# Mutating a nanobody against an N-acetyltransferase domain

A tyrosine stood out on the target, an N-acetyltransferase domain-containing protein from Bacillota: the starting nanobody's CDR1 loop both packed against it and hydrogen-bonded to it.

Target sequence: MQISNKDILIRRATQHDATLLTTWWNDGKIMAHAGFPHGIHTSVEEVIQQLITDNKKRLIIEYQHQPIGEMCYFSHSSHCVEIGIKICVLNLQNHGLGKQALKLLISYLFSKGYKRIILSTDLSNKRAQHVYETLGFQIYDIQHDYWQDPQGQMHSAIFYELFPSTFISTKKL

Starting nanobody: EVQLVESGGGLVQTGDSLRLSCAASGSTILGFNPAWFRQAPGKQRELVARVASFFMDIYADFAKVRFTISRDTAKQTVYLQMSSLRPEDTAVYYCAVARLGQEYWGQGTQVTVSS

Predicted structure:
């Protein structure tokens, strides 16, 4: 699939993206919000295998024809889908590109007949929480001390859900 | 409370594939971090694979490339697909999930790989 607006294109990740994804996943600054402040120490071969065997639909976000981040979605049922997003080019964060990419993917998934979109983020990630809430996501669970990162730090997670009736798809893209 | 029951273990030959299943009941696994662990006789229990975040699965070095963790939310089931099995993979395999600082464990399923 390939979806776009004026500025953003979202496409399926392929094995041709494996070197780029390896670079991003090994970068601690990029991966810090995921609990890996030193990266995950993976290889291109391991990333290729994950792309082949993964049951998630992995996507690349492009801005001005350059990959800037990734998204995923995973179908839990014919009605419920989980999504994730990460803007990996750090100087492009906080410029509204993530919100634009989310609106595109959300609109696509609802057009495919999904009735519920879910996601989660770290409870400390207030910026992501704000973005999701401006799109109409509503909290359905909070899990304190949800998981422990490799440094021994406990992380809490906040879980959001969105329905077609609550999706705020304003033109303020 | 979440209850976990592993299945799919057994006696197999070197080079075989095997899929382990972990059925969850008592709650949905949608908000949990599922994992597989194993324990060989006389050894410490060790991580095999974990769903660490939506973007990332973590594998032990011995499991990279050969093993895949996955889930089927409709069936409330977590899977471990194992391929190219070796005698050193012989162990009891445990399913685990974590929520609210608590870990839930299954009773384990035996995998025996003969040469």
């Amino acid at each position: 699939m390939q979806i776009s607006n004026k500025d953003i294109l979202i496409r399926r990740a392929t094995q041709h993206d494996a070197t780029l994804l390896t670079t991003w996943w090994n970068d601690g600054k990029i991966m810090a919000h995921a609990g890996f402040p030193h990266g995950i120490h993976t290889s291109v071969e391991e990333v290729i295998q994950q792309l082949i065997t993964d049951n998630k639909k992995r996507l690349i976000i492009e801005y001005q024809h350059q990959p800037i981040g990734e998204m995923c979605y995973f179908s839990h049922s014919s009605h419920c889908v989980e999504i994730g997003i990460k803007i990996c080019v750090l100087n492009l964060q906080n410029h509204g590109l993530g919100k634009q990419a989310l609106k595109l993917l959300i609109s696509y998934l609802f057009s495919k007949g999904y009735k519920r979109i879910i996601l989660s983020t770290d409870l400390s990630n207030k910026r992501a929480q704000h973005v999701y809430e401006t799109l109409g996501f509503q909290i359905y669970d909070i899990q304190h001390d949800y998981w422990q990162d490799p440094q021994g730090q406990m992380h809490s997670a906040i879980f959001y859900e969105l329905f077609p009736s609550t999706f705020i798809s304003t033109k303020k893209l | 409370e979440v209850q976990l029951v592993e299945s799919g273990g057994g006696l197999v030959q070197t080079g075989d594939s095997l899929r382990l299943s972990c059925a969850a009941s008592g709650s949905t696994i949608l908000g949990f971090n599922p994992a597989w662990f194993r324990q060989a006789p006389g050894k410490q229990r060790e991580l095999v694979a974990r769903v660490a975040s939506f973007f990332m699965d973590i594998y032990a070095d011995f499991a990279k490339v050969r093993f895949t963790i996955s889930r089927d939310t409709a069936k409330q089931t977590v899977y471990l697909q194992m391929s190219s099995l070796r005698p050193e993979d012989t162990a009891v395999y445990y399913c685990a999930v974590a929520r609210l600082g608590q870990e839930y464990w299954g009773q384990g399923t035996q995998v025996t790989v003969s040469s």

All structures here were predicted, and effects on binding were computed from them rather than measured. Numbering runs sequentially along each chain, without an antibody scheme.

That tyrosine was the target's Tyr146. Elsewhere, the binder's CDR2 laid Phe54 and Phe55 across the target strands bearing Cys72 and Gly84. Every mutation was made in the working design, meaning the best nanobody so far.

## Phe54Trp

Predicted affinity fell with Phe54Trp in CDR2. The phenylalanine had rested against target residues including Lys56, Phe74 and Glu82. The larger indole may not have fitted, but no reliable pose emerged to confirm this.

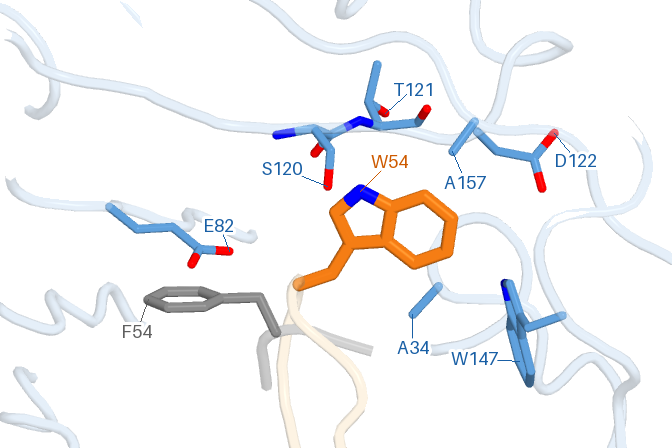
Phe54Trp near target Glu82 and Trp147, with the old side chain gray, the new one orange and target residues blue. Throughout, dashed lines are the polar contacts of just the one model drawn; the discussion ignores those that don't recur across predictions.

## Phe55Ala

The neighboring mutation, Phe55Ala, ranked lower. The ring had covered target Glu70, Met71, Cys72, Gly84 and Ile85. A methyl group probably left much of that surface bare, although the new placement was uncertain.

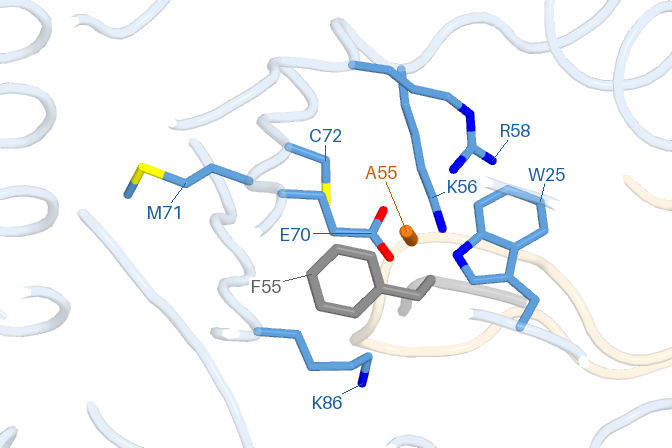
Phe55Ala with target Glu70, Met71 and Cys72.

## Gly31Asp and Arg99Asp

Computed binding went down when Gly31Asp in CDR1 was paired with Arg99Asp in CDR3. The glycine backbone had hydrogen-bonded to target Tyr146, while the arginine only grazed target Gln143. Without a dependable structure or separate tests, neither new carboxylate could be blamed.

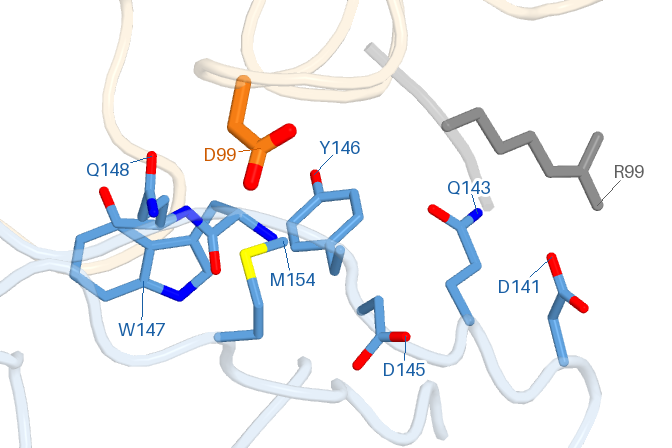
Arg99Asp laid onto the earlier pose, near target Asp141, Gln143 and Asp145.

## Phe55Tyr

Phe55Tyr made a poorer predicted binder. It added only a hydroxyl to the ring lying against target Met71 and Cys72. Burying a hydroxyl without a partner is costly, a possible explanation that the uncertain model could not establish.

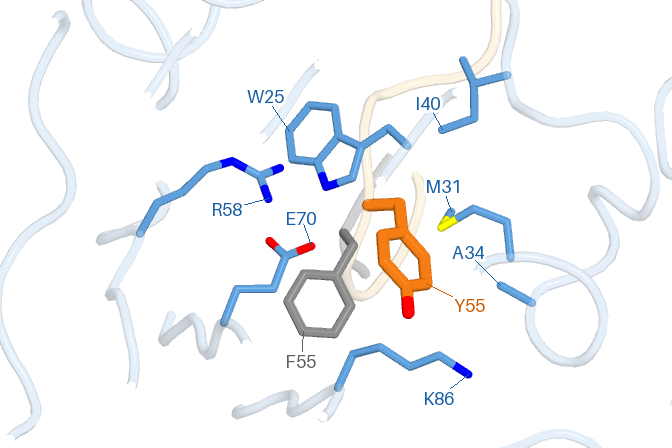
Phe55Tyr with target Trp25, Arg58 and Glu70.

## Leu100Pro

With Leu100Pro in CDR3, the ranking was essentially unchanged. Leucine had brushed target Gln143, His144 and Asp145, whereas proline settled against Asp145 and Met154. This packing brought no evident advantage, and leucine stayed.

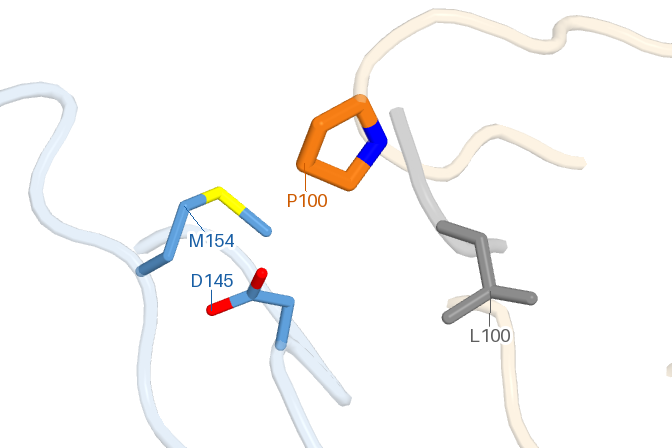
Leu100Pro beside target Asp145 and Met154, with the old binder laid onto the new pose.

## Ile58Thr

Ile58Thr in CDR2 lowered predicted affinity. Isoleucine had leaned on Phe36 in a target loop. The smaller, more polar threonine plausibly suited that aromatic ring less well, though its own contacts could not be trusted.

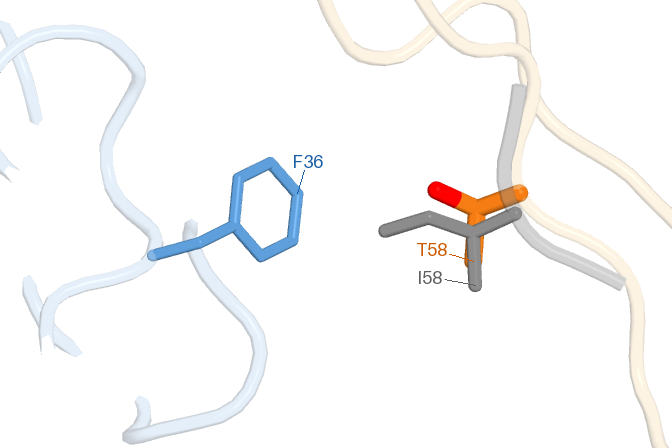
Ile58Thr beside target Phe36.

## Leu30Phe and Phe55Tyr

The design combining Leu30Phe and Phe55Tyr ranked lower. The CDR1 leucine had touched target His76, and the new complex could not be modelled reliably. Since Phe55Tyr was unfavorable alone, the effect of Leu30Phe remained unknown. The starting nanobody was still the working design.

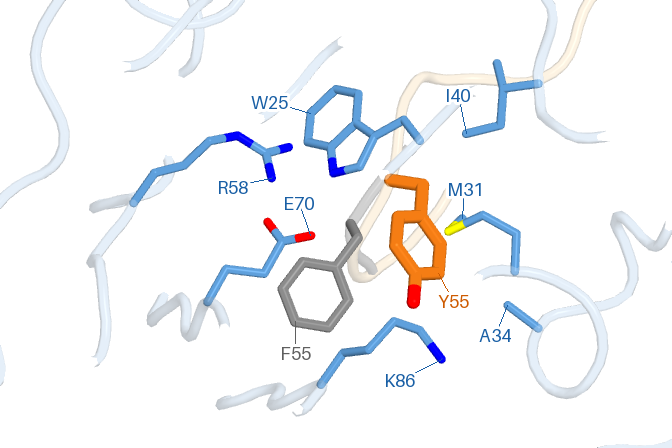
Phe55Tyr in the double mutant, with target Trp25, Met31 and Ile40.

## Phe32Tyr and Asn33Leu

Predicted affinity rose sharply with Phe32Tyr and Asn33Leu in CDR1, and both were carried forward. The old residues had each hydrogen-bonded to target Tyr146. In a shifted pose, the new tyrosine lay against target Tyr140 and Asp141, and the leucine against target Gln143, Tyr146 and Phe159.

The binder's Gly31 also gained a hydrogen bond to target Tyr140, and its Arg50 one to the target's Tyr146 backbone, while some framework contacts were lost. Broader coverage of this aromatic patch probably helped, but the credit belonged to the pair.

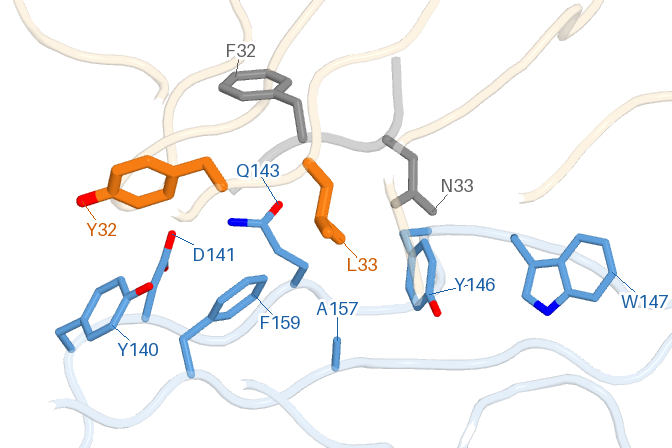
Phe32Tyr and Asn33Leu with target Tyr140, Asp141, Tyr146 and Phe159.

## Arg50Asp and Phe54Tyr

Together, Arg50Asp and Phe54Tyr in CDR2 gave a far poorer predicted binder. Aspartate lost the arginine's hold on target Tyr146, and residue 54 moved from around target Phe74 to Ala34, Thr121 and Asp122. The pose shifted and CDR1 left target Tyr140, a disruption either mutation could have caused.

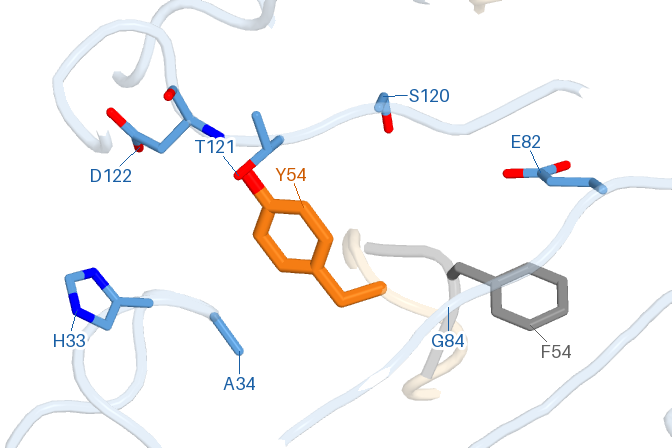
Phe54Tyr with target Ala34, Thr121 and Asp122.

## Phe54Lys and Gly101Tyr

Computed binding went down steeply with Phe54Lys and Gly101Tyr. One put a positive charge where a ring had met target Lys56; the other added bulk where CDR3 had skimmed target Asp141. Repulsion or crowding was conceivable, but there was no trustworthy pose to distinguish them.

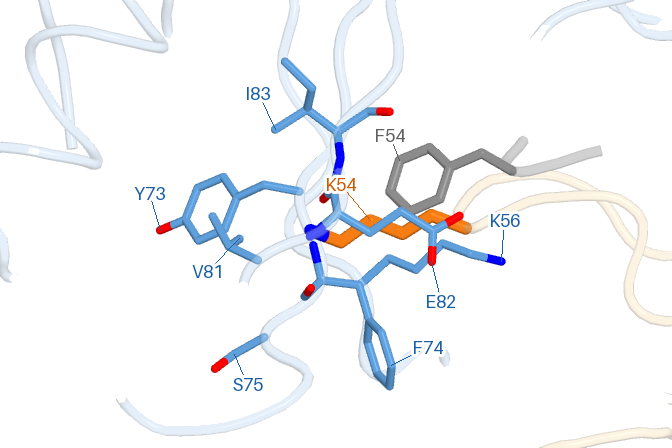
Phe54Lys laid onto the earlier pose, near target Lys56, Phe74 and Glu82.

## Phe55Lys and Met56Leu

Phe55Lys with Met56Leu ranked far lower. The ring had lain across the target strands as far as Lys86, and the methionine against target Trp25, Phe36 and Ile40. Burying a charge may have been costly, but the geometry was unresolved and the leucine could have contributed.

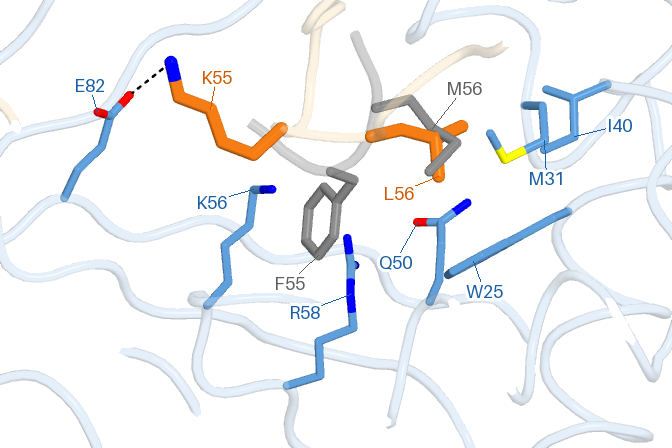
Phe55Lys and Met56Leu with target Trp25, Ile40 and Arg58.

## Tyr32Met

Predicted affinity fell after Tyr32Met. Tyrosine had packed against target Tyr140 and Asp141, whereas methionine merely brushed target Tyr146. The pose moved, and the binder's Gly31 and Arg50 lost their hydrogen bonds, suggesting that the flat ring helped to seat the nanobody.

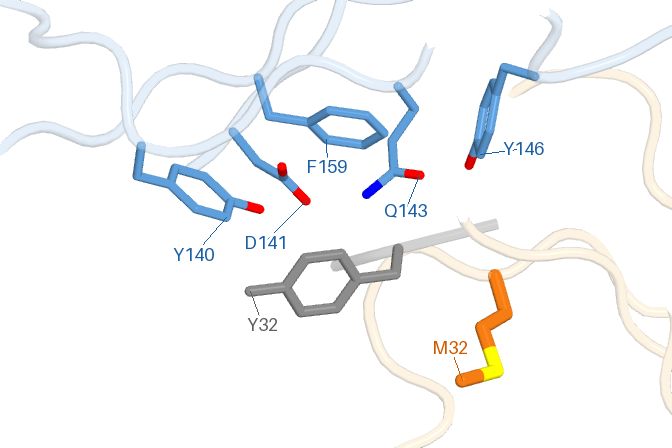
Tyr32Met with target Tyr140, Asp141 and Tyr146.

## Phe55Leu

Phe55Leu produced a better predicted binder and entered the working design. Leucine kept the backbone hydrogen bond to target Arg58 and the packing against target Glu70, Cys72 and Lys86. Yet it touched less than the ring had, and the binder's Phe54 lost contacts too, so the contacts did not explain the gain.

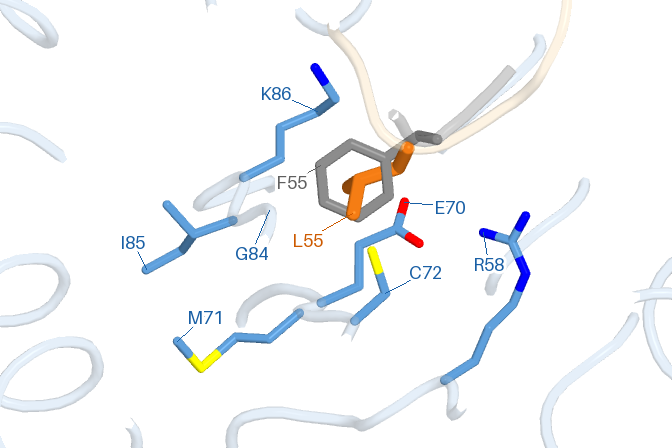
Phe55Leu with target Arg58, Glu70, Cys72 and Lys86.

## Leu33Thr

Leu33Thr sent computed binding far down. Threonine still met target Tyr146 but no longer reached Phe159, and the adjacent CDR1 residues let go of target Tyr140 and Asp141. A short, polar side chain apparently could not bridge the aromatic rings as leucine had.

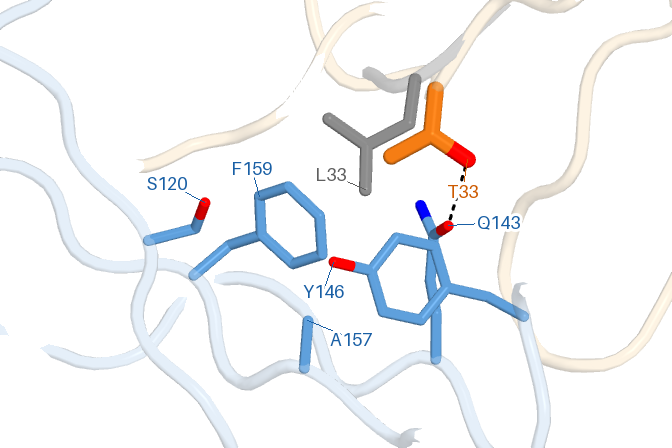
Leu33Thr with target Tyr146 and Phe159.

## Phe54Ala

The Phe54Ala design ranked higher and became the working design. With leucine next to it, the phenylalanine had made only glancing contact with target Ala34 and Lys56. Alanine packed against target Glu82 and Ile83 and formed backbone hydrogen bonds to target Lys56 and Glu82. Removing an underused ring probably let the main chain approach, a reminder that a residue's value can depend on its neighbors.

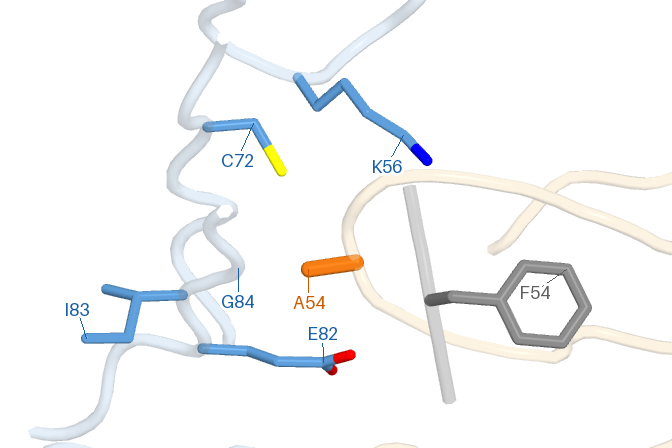
Phe54Ala near target Lys56, Glu82 and Ile83, with the old binder laid onto the new pose.

## Leu55Val

A large fall in predicted affinity followed Leu55Val. Valine retained the backbone bond to target Arg58 and contact with Cys72 and Gly84, but lost the target's Glu70, Met71, Ile85 and Lys86. One carbon shorter, it seemingly lacked the reach to cover these strands.

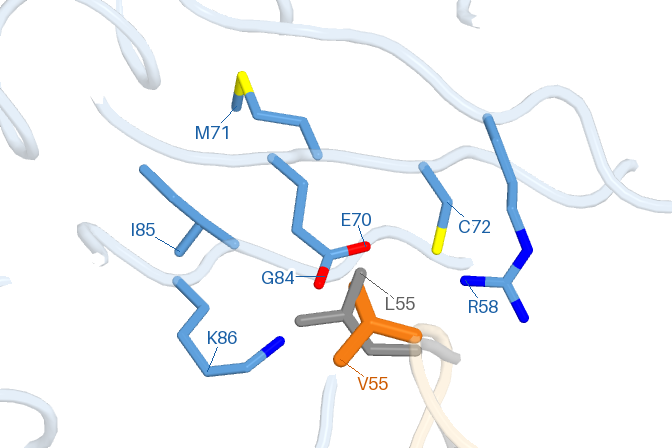
Leu55Val with target Glu70, Cys72, Gly84 and Ile85.

## Leu33Ile

Leu33Ile was a poorer predicted binder. Isoleucine preserved the packing against target Tyr146 and Phe159, but CDR1 lost its contacts with target Tyr140 and Asp141. Branching next to the backbone, a feature shared with threonine, may have displaced the loop.

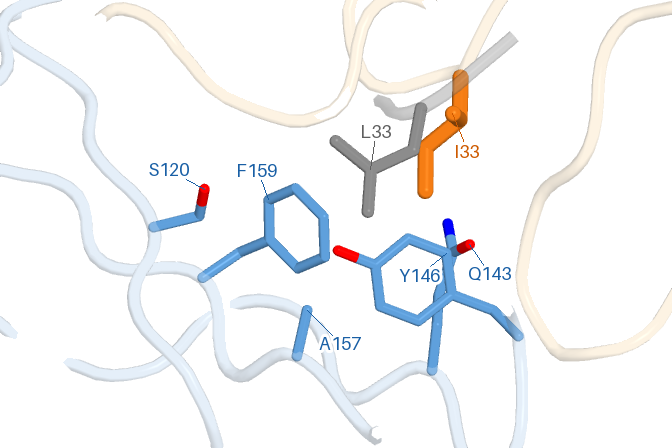
Leu33Ile with target Gln143, Tyr146 and Phe159.

## Ala98Arg

Computed binding went up with Ala98Arg in CDR3, and the mutation was kept. Arginine maintained alanine's packing and backbone hydrogen bond with target Gln143, while also reaching target Tyr146 and bonding to the backbone of target His144. Its length and hydrogen-bond donors likely suited this stretch. Elsewhere, binder Asp57 gained a salt bridge with target Lys56.

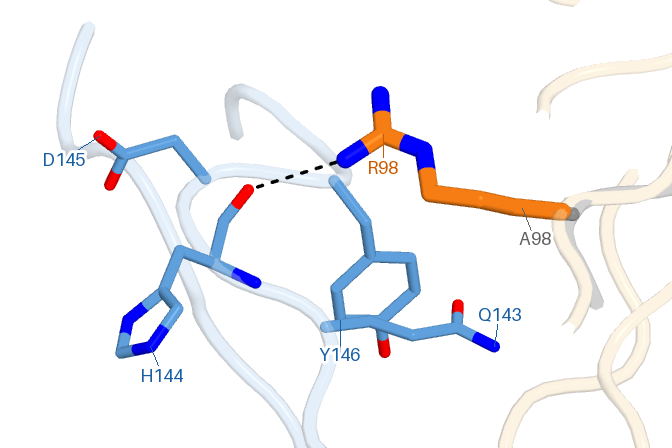
Ala98Arg with target Gln143, His144 and Tyr146.

## The final design

The best design carried Phe32Tyr, Asn33Leu, Phe54Ala, Phe55Leu and Ala98Arg. It ranked far higher than the start, and its interface was predicted with confidence.

Final sequence: EVQLVESGGGLVQTGDSLRLSCAASGSTILGYLPAWFRQAPGKQRELVARVASALMDIYADFAKVRFTISRDTAKQTVYLQMSSLRPEDTAVYYCAVRRLGQEYWGQGTQVTVSS

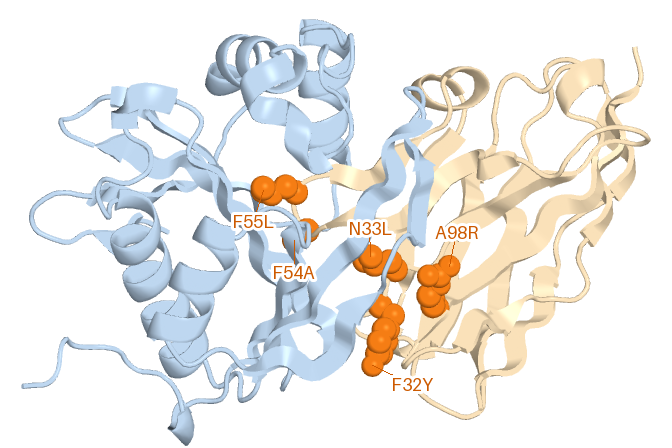
The final complex, with the target pale blue, the binder pale orange and the side chains changed from the start as orange spheres.

## What this target wants from a binder

At the target's aromatic patch of Tyr140, Tyr146 and Phe159, the predictions favored tyrosine at binder position 32 and leucine at 33. Binder arginines at 50 and 98 joined them, each combining packing with a hydrogen bond to the target backbone.

On the strands around target Cys72 and Gly84, the predictions favored leucine at binder position 55 and, alongside that leucine, a small alanine at 54, both making backbone hydrogen bonds. The binder's nonpolar Met56 and Ile58 extended the interface over target Trp25, Met31, Phe36 and Ile40.

The predictions argued against methionine at binder position 32, β-branched residues at 33, tryptophan at 54, short side chains or tyrosine at 55, and threonine at 58. Designs with lysine at 54 or 55, or with added aspartates, also ranked lower, though those mutations were seen only in pairs.